A nanobody against an ArsR-type helix-turn-helix protein

The starting design is a nanobody directed at an HTH ArsR-type domain-containing protein from Alphaproteobacteria. All structures and outcomes here are computed rather than measured, so every effect on binding is a prediction.

Target sequence: MQKLFKALASEPRRRILSYLAAEPLTVGEIADNFEMTLPSISRHLALLKEAGLVREQKRGQYVLYSLAKERLADQLYEFLAPFCPDAQRITDERGRKGGRSKARALN

Starting design: QVQLVESGGGLVQAGGSLRLSCAASGFTDNAIVMGWYRQAPGKEREFVAAILVIFGMPYYADSVKGRFTISRDNAKNTVYLQMNSLKPEDTAVYYCAVFILDSVEGVVVYVYWGQGTQVTVSS

Modelled complex:
């Protein structure tokens, strides 16, 4: 769970995931949509792979990346479903505006 | 300042439909999930449906799959819940929720709740 939110904390990584949600892409194809170097894109993809959010498939001389939609769905449901039963920890702050409840990724 | 305003609740006969809206404001592009929870009298608040903002990917509780549809209007920053084939057991207060990621002091997810809108399904 902590790896999921750490992976999502970066705007570039969220954008990479949005491109992969449409179709599988190579590193070069991902890089064409960014003003970032291939090493930088590769570092983001490594973090996404470590979080289980992307998969690699070798296609000749290239690696094709795809979104692991089922793993993302499973991780989100694991977070969302138990969060609801712990509603007492996330009490309203008695109607205060600007008040907020913390929902931390795994302590 | 995060603000969530629900609307669209009401009284409807079993088999009927309602569309809930949640107008959201006061956050940047760091919302990761928007969704709906519900709480029936004498029960704990339970998950209904959510949308992963980045992809527009919907997720549903088993009890509402095939009957409810969540969607999002990016231009208005509004989330909708289309509820079809309503049953008396769907009677509850429906709450909009937004999950906001903050990475300033580590990785933290904040939840903001709306005030709720009553849905009552009569048999």
């Amino acid at each position: 769970m902590q790896k999921l939110f750490k992976a999502l904390a970066s705007e570039p990584r969220r954008r990479i995931l949005s491109y992969l949600a449409a179709e599988p892409l190579t590193v070069g194809e991902i890089a064409d949509n960014f003003e970032m170097t291939l090493p930088s894109i590769s570092r983001h993809l490594a973090l996404l792979k470590e979080a289980g959010l992307v998969r690699e498939q070798k296609r000749g001389q290239y690696v094709l990346y795809s979104l692991a939609k089922e793993r993302l769905a499973d991780q989100l449901y694991e977070f969302l479903a138990p969060f609801c039963p712990d509603a007492q920890r996330i009490t309203d702050e008695r109607g205060r505006k600007g008040g907020r409840s913390k929902a931390r990724a795994l302590n | 300042q995060v603000q969530l305003v629900e609307s669209g609740g009401g009284l409807v006969q079993a088999g009927g439909s309602l569309r809930l809206s949640c107008a959201a404001s006061g956050f940047t592009d760091n919302a990761i999930v928007m969704g709906w929870y519900r709480q029936a009298p004498g029960k704990e608040r339970e998950f209904v449906a959510a949308i992963l903002v980045i992809f527009g990917m919907p997720y549903y509780a088993d009890s509402v799959k095939g009957r409810f549809t969540i969607s999002r209007d990016n231009a208005k920053n509004t989330v909708y819940l289309q509820m079809n084939s309503l049953k008396p057991e769907d009677t509850a207060v429906y709450y909009c929720a937004v999950f906001i990621l903050d990475s300033v002091e580590g990785v933290v997810v904040y939840v903001y709740w709306g005030q709720g809108t009553q849905v009552t399904v009569s048999s």

Numbering runs sequentially along each chain and follows no antibody scheme. The nanobody covers a largely nonpolar, helical surface. In CDR2, L52, F55 and Y59 lie across a patch that includes target L17, L72 and L76. In CDR3, L101, V107 and V109 gather around target F5, while F99 meets target F79, L80 and F83. The framework adds F47, W113 and Y37, which hydrogen-bonds to the backbone of target L80. Each design is made from the parent sequence, the best one so far.

1. With D29H in CDR1 and Y110W in CDR3, the design scores level with the parent sequence. Position 29 only grazes target R14 before and after, and tryptophan rests on target K102 as tyrosine does. Either ring can lie along a lysine's hydrocarbon stem, which may explain the tie despite a shifted pose. Neither swap is kept.

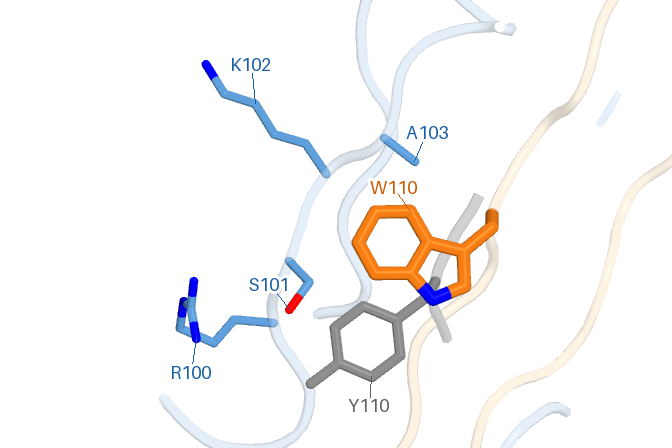
Y110W beside target R100, S101 and K102, with the old side chain gray, the new one orange and target residues blue. Throughout, dashed lines are the polar contacts of just the one model drawn; the text follows the consensus of the predictions, so the two can differ.

2. F55H in CDR2 and Y110L score below the parent sequence and are dropped. The smaller, more polar histidine keeps target L67 and L72 but loses L17 and A21. As the pose shifts, L110 leaves target K102 and only brushes target T91 and R94. Reduced nonpolar packing at either site could be responsible.

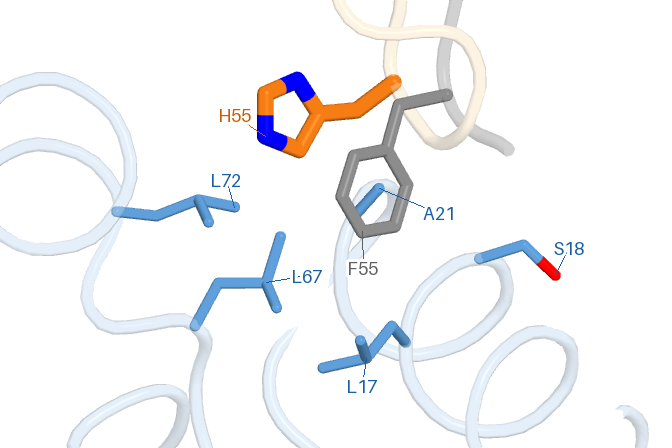
F55H among target L17, A21, L67 and L72.

3. A50R in CDR2 and L101N in CDR3 make the modelled interface deteriorate sharply, and the parent sequence stands. Beforehand, A50 just reaches target L80, and L101 covers target F5, L8 and A9. The variant has no reliable pose. A bulky charge and a polar amide both seem ill suited to such oily surroundings, but their effects cannot be separated.

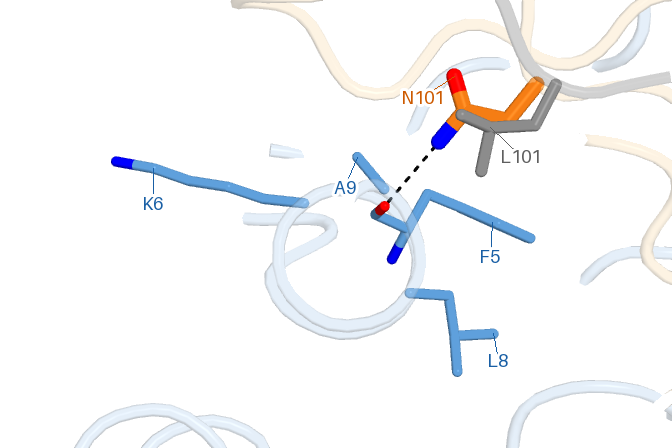
L101N with target F5, K6, L8 and A9.

4. The CDR2 pair A50D and L52F scores below the parent sequence and is discarded. The original L52 lies against target L72 and L76, but neither new side chain can be placed with confidence. Aspartate may be costly to bury near target L80, or the rigid ring may crowd the leucine's site.

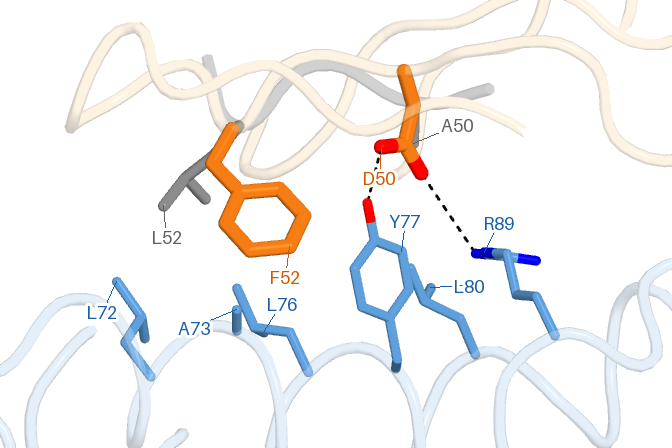
L52F and A50D with target L72, L76, Y77 and L80.

5. With V33D in CDR1 and Y59W in CDR2, the design scores far below the parent sequence, which is retained. There, V33 touches target L80 and Y59 spans target A73, L76 and Y77. The new pose is uncertain, so a charge facing leucine and an oversized ring are only plausible causes.

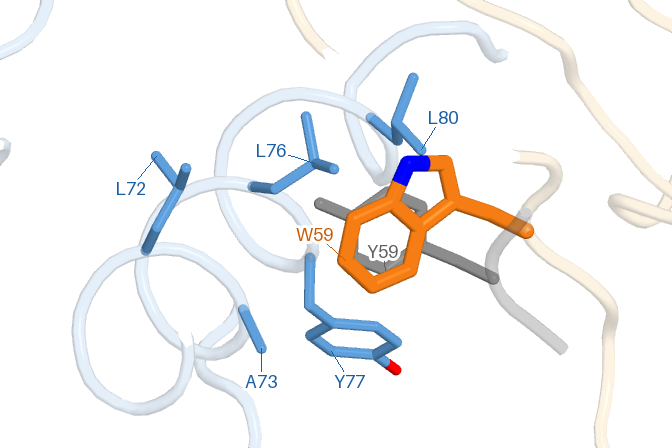
Y59W with target A73, L76 and Y77.

6. F55L in CDR2 and V111A in CDR3 improve the modelled interface, and both enter the parent sequence. Leucine keeps target A21, L67 and L72 while exchanging target L17 for K69. Alanine keeps target F83 and releases target A103. The pose shifts, and framework E44 meets target C84. Smaller side chains that remain nonpolar may let the surfaces settle together, though neither swap is tested alone.

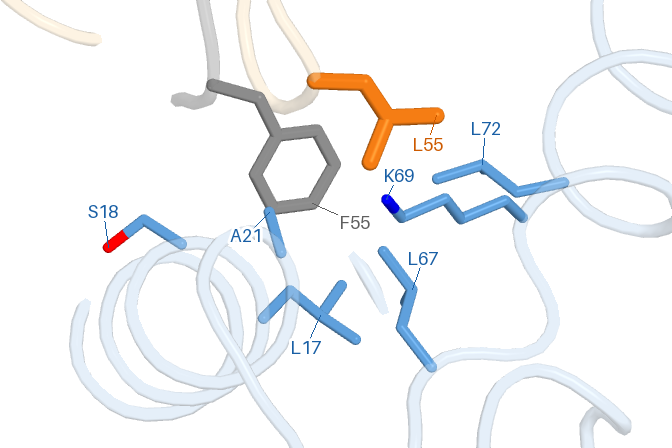
F55L among target L17, A21, L67, K69 and L72.

7. The CDR3 swaps L101F and V108L make no appreciable difference and are not kept. Phenylalanine holds target A9 but loses target L8, and position 108 moves from target K102 to F5. Binder V107 takes over the lysine contact, suggesting that packing is merely redistributed.

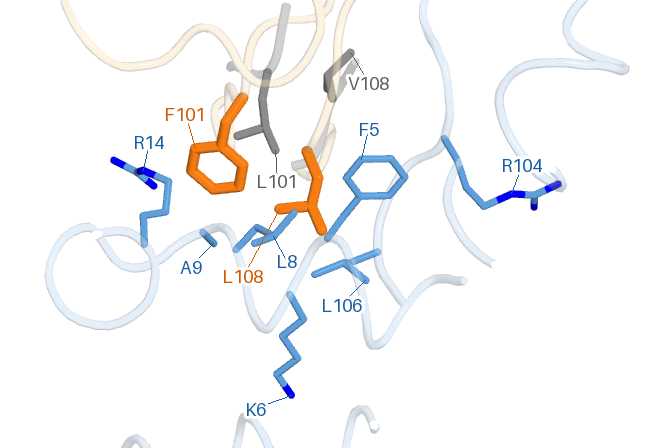
V108L and L101F near target F5, L8 and A9.

8. L52M and the reversion L55F, both in CDR2, score about even with the parent sequence, which stays. Methionine adds target L72 to the existing contact with L76, and phenylalanine gains target L17 and S18 while losing K69. This patch appears to accept several nonpolar shapes, and wider contact does not ensure a better prediction.

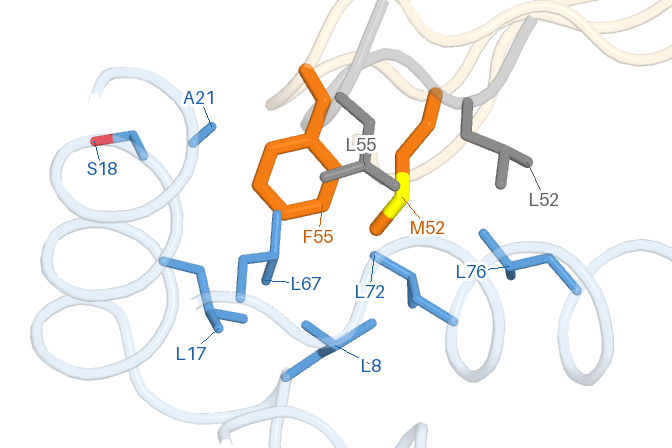
L55F and L52M with target L17, S18, L72 and L76.

9. With V33I in CDR1 and S103T in CDR3, the design scores above the parent sequence and replaces it. Isoleucine stays on target L80. Threonine rests against target A9, where serine makes a hydrogen bond to the backbone. Meanwhile binder L55 leaves target L67 and L72 for L17 and S18. Each swap adds a carbon, and either may fill the nonpolar interface more snugly.

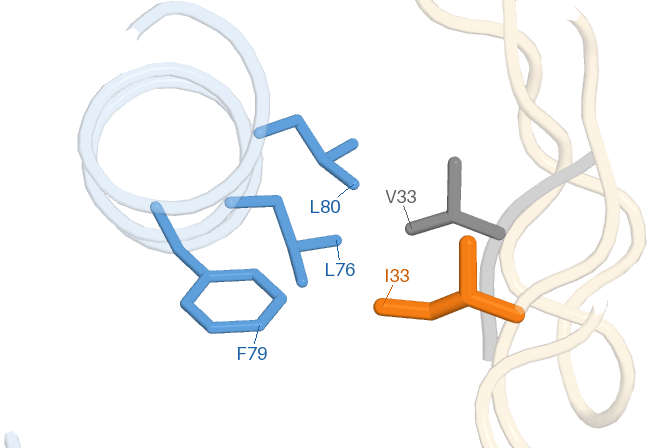
V33I beside target L76, F79 and L80.

10. Y59P in CDR2 and V108T in CDR3 leave the modelled interface no better or worse, and neither is adopted. Proline touches target Y77 in place of A73 and L76, while threonine lets go of target K102. New contacts from binder I33 to target F5 and binder M57 to target A73 may compensate.

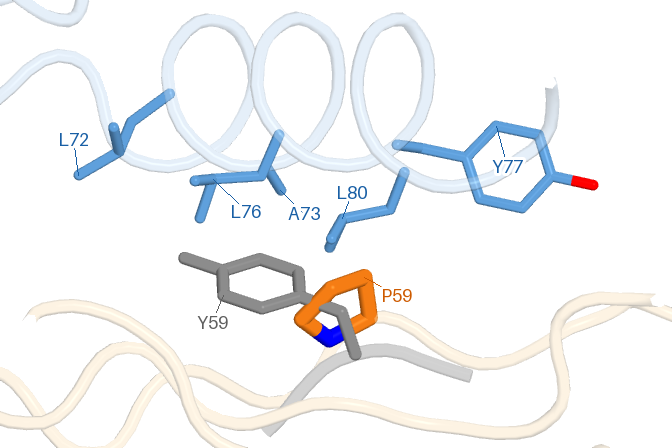
Y59P beside target A73, L76 and Y77.

11. Paired with D29S in CDR1, Y59P again ties with the parent sequence, which is unchanged. Position 29 has no lasting target contact in either form, and proline now meets target L76. An aromatic ring at position 59 therefore appears dispensable.

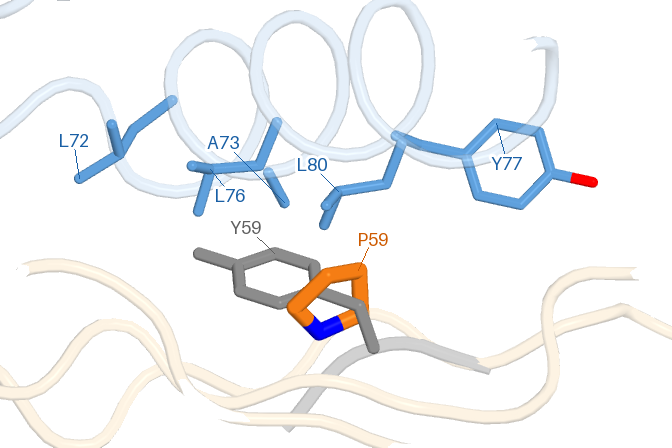
Y59P with target L72, A73, L76 and Y77.

12. I54V in CDR2 and V108I in CDR3 score on a par with the parent sequence and are set aside. Valine preserves the contact with target R14, so the longer side chain seems unnecessary there. I108 only skims target K102, which V108 contacts more fully, yet the pair carries no evident cost.

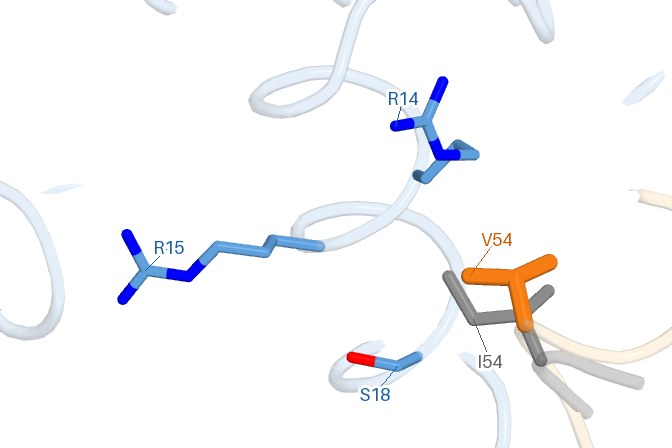
I54V beside target R14, R15 and S18.

13. With M57L in CDR2 and Y110L in CDR3, the modelled interface holds steady, and the parent sequence remains. Position 57 loses target K69, and position 110 gives up target R100 and most of its contact with K102. This tolerance hints that histidine is the greater liability in design 2, although the background differs.

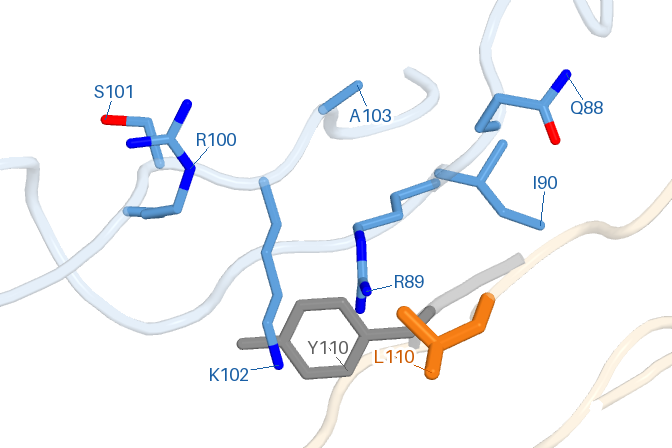
Y110L near target R100, S101 and K102.

14. I33W in CDR1 and L52V in CDR2 score about the same as the parent sequence and are not carried forward. Tryptophan extends beyond target L80 to L76, Y77 and A81, while valine withdraws from target L72 and L76 to A73. Added bulk at one position may offset its removal at the other.

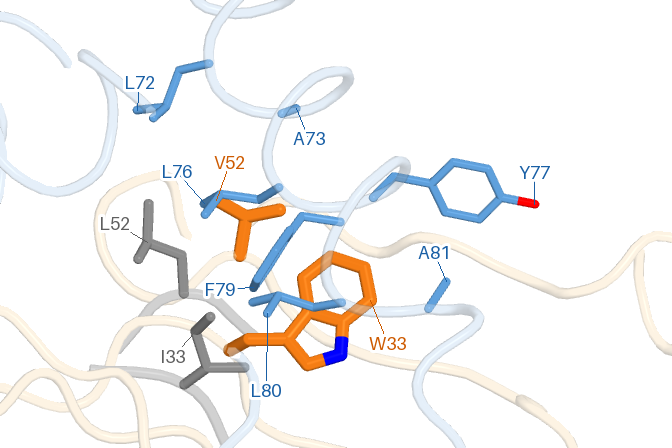
I33W and L52V with target L72, A73, L76, Y77 and L80.

15. When A31P in CDR1 accompanies I54V, the modelled interface improves, and both join the parent sequence. Position 31 makes no stable target contact, and position 54 stays on target R14, so their own contacts do not explain the gain. Nearby, binder I32 moves from target F5 to L8, and binder I33 gains target F5. Since I54V also appears in the neutral design 12, proline may help by shaping CDR1, but it is never tested alone.

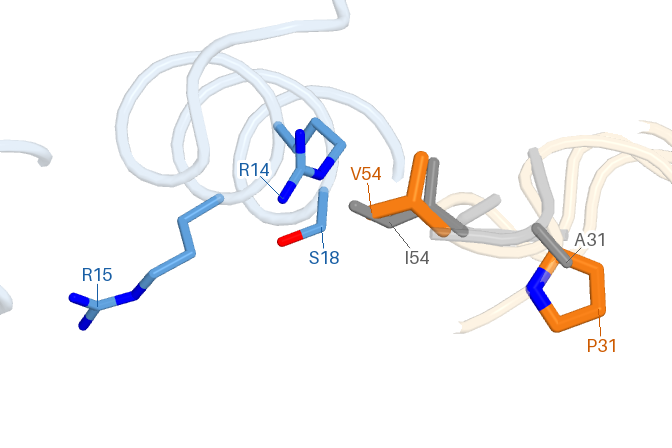
I54V and A31P with target R14, R15 and S18.

16. The modelled interface deteriorates with V108G and V109T in CDR3, and both are dropped. Glycine loses target K102. Threonine keeps target F79 and the backbone hydrogen bond to target A103, but loses target F5. A hydroxyl in place of a methyl may suit that aromatic site poorly, and glycine may also loosen the loop.

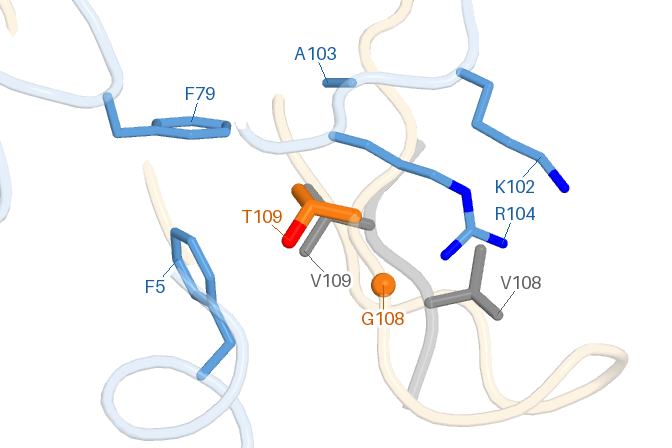
V109T and V108G with target F5, F79, K102 and A103.

17. The reversions I33V in CDR1 and L55F in CDR2 score far below the parent sequence and are rejected. Position 33 moves from target F5 to L80, and binder L101 loses target L8, while position 55 keeps target L17 and S18. Because L55F is tolerated in design 8, disturbed packing around target F5 and L8 is a reasonable suspect. These modest changes do not fully explain so large a loss.

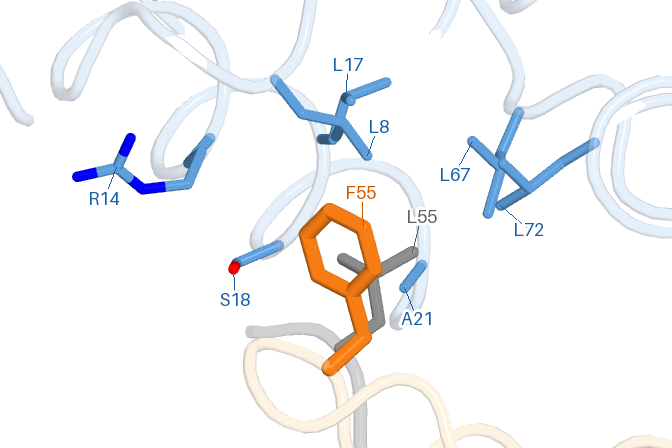
L55F with target L8, L17, S18 and A21.

18. V54Q in CDR2 and Y112Q in CDR3 score level with the parent sequence, which is kept. In a shifted pose, Q54 forms hydrogen bonds to target E11 and R14, while position 112 loses target R100. Gain and loss may cancel, or the new bonds may do little more than replace bonds to water.

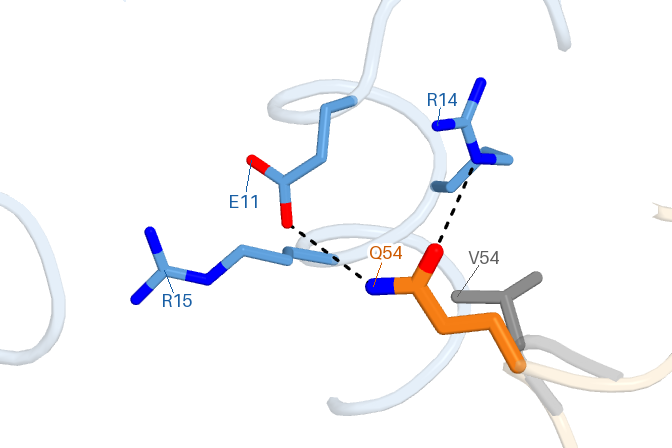
V54Q beside target E11, R14 and R15.

19. Y59D in CDR2 and D102R in CDR3 produce no clear change and are not adopted. D59 leaves target A73 and L76 to touch target Y77 and hydrogen-bond to its backbone, which may help accommodate the charge. Position 102 has no persistent target contact with either charge.

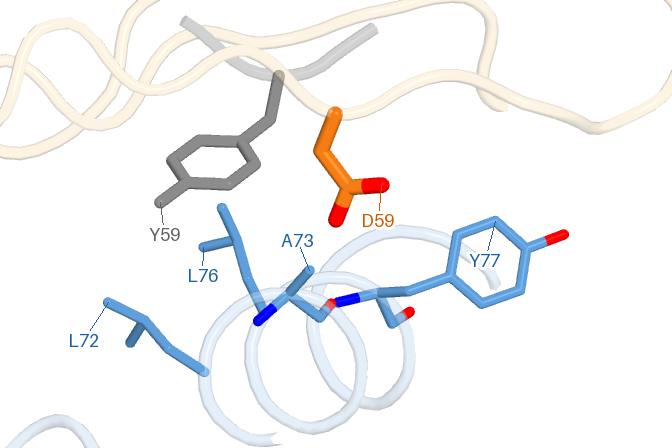
Y59D beside target A73, L76 and Y77.

The best overall is design 15, which carries A31P, V33I, I54V, F55L, S103T and V111A. It scores far above the starting design, and its interface is predicted with moderate confidence.

Final design: QVQLVESGGGLVQAGGSLRLSCAASGFTDNPIIMGWYRQAPGKEREFVAAILVVLGMPYYADSVKGRFTISRDNAKNTVYLQMNSLKPEDTAVYYCAVFILDTVEGVVVYAYWGQGTQVTVSS

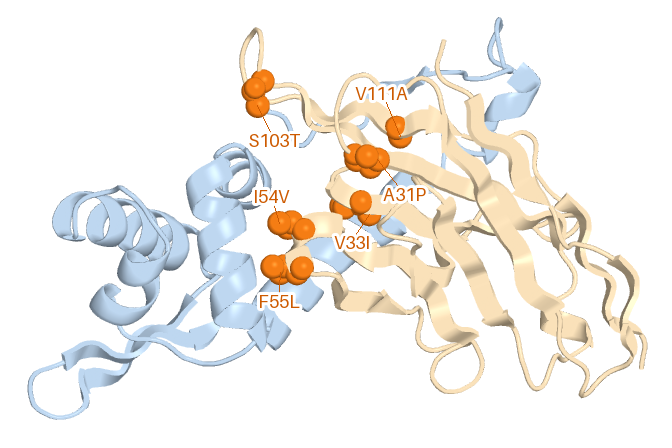
The final complex, with the target pale blue, the binder pale orange and side chains that differ from the start as orange spheres.

The predictions favor a binder that covers this target's helices with well-fitted nonpolar side chains. Binder I32, I33, L101, T103, V107 and V109 enclose the patch at target F5, L8 and A9. Binder L52 covers target L72 and L76, with V54 and L55 along target R14, L17 and S18. The binder's aromatic Y37, F47, F99 and W113 surround target L80 and F83, though they are never varied. Binder V109 and A111 add backbone hydrogen bonds to target A103 and S101.

The favored combination has aliphatic side chains at binder positions 33, 54 and 55, proline at 31, threonine at 103 and alanine at 111. Binder positions 29, 59, 102 and 110 appear permissive, and 54 also accepts glutamine. Designs with charge at 33 or 50, or more polar residues at 55, 101 or 109, are predicted to fare worse, so these are best avoided, with the caution that each comes paired with another swap. Larger rings and additional side-chain hydrogen bonds bring no predicted advantage in the combinations tried.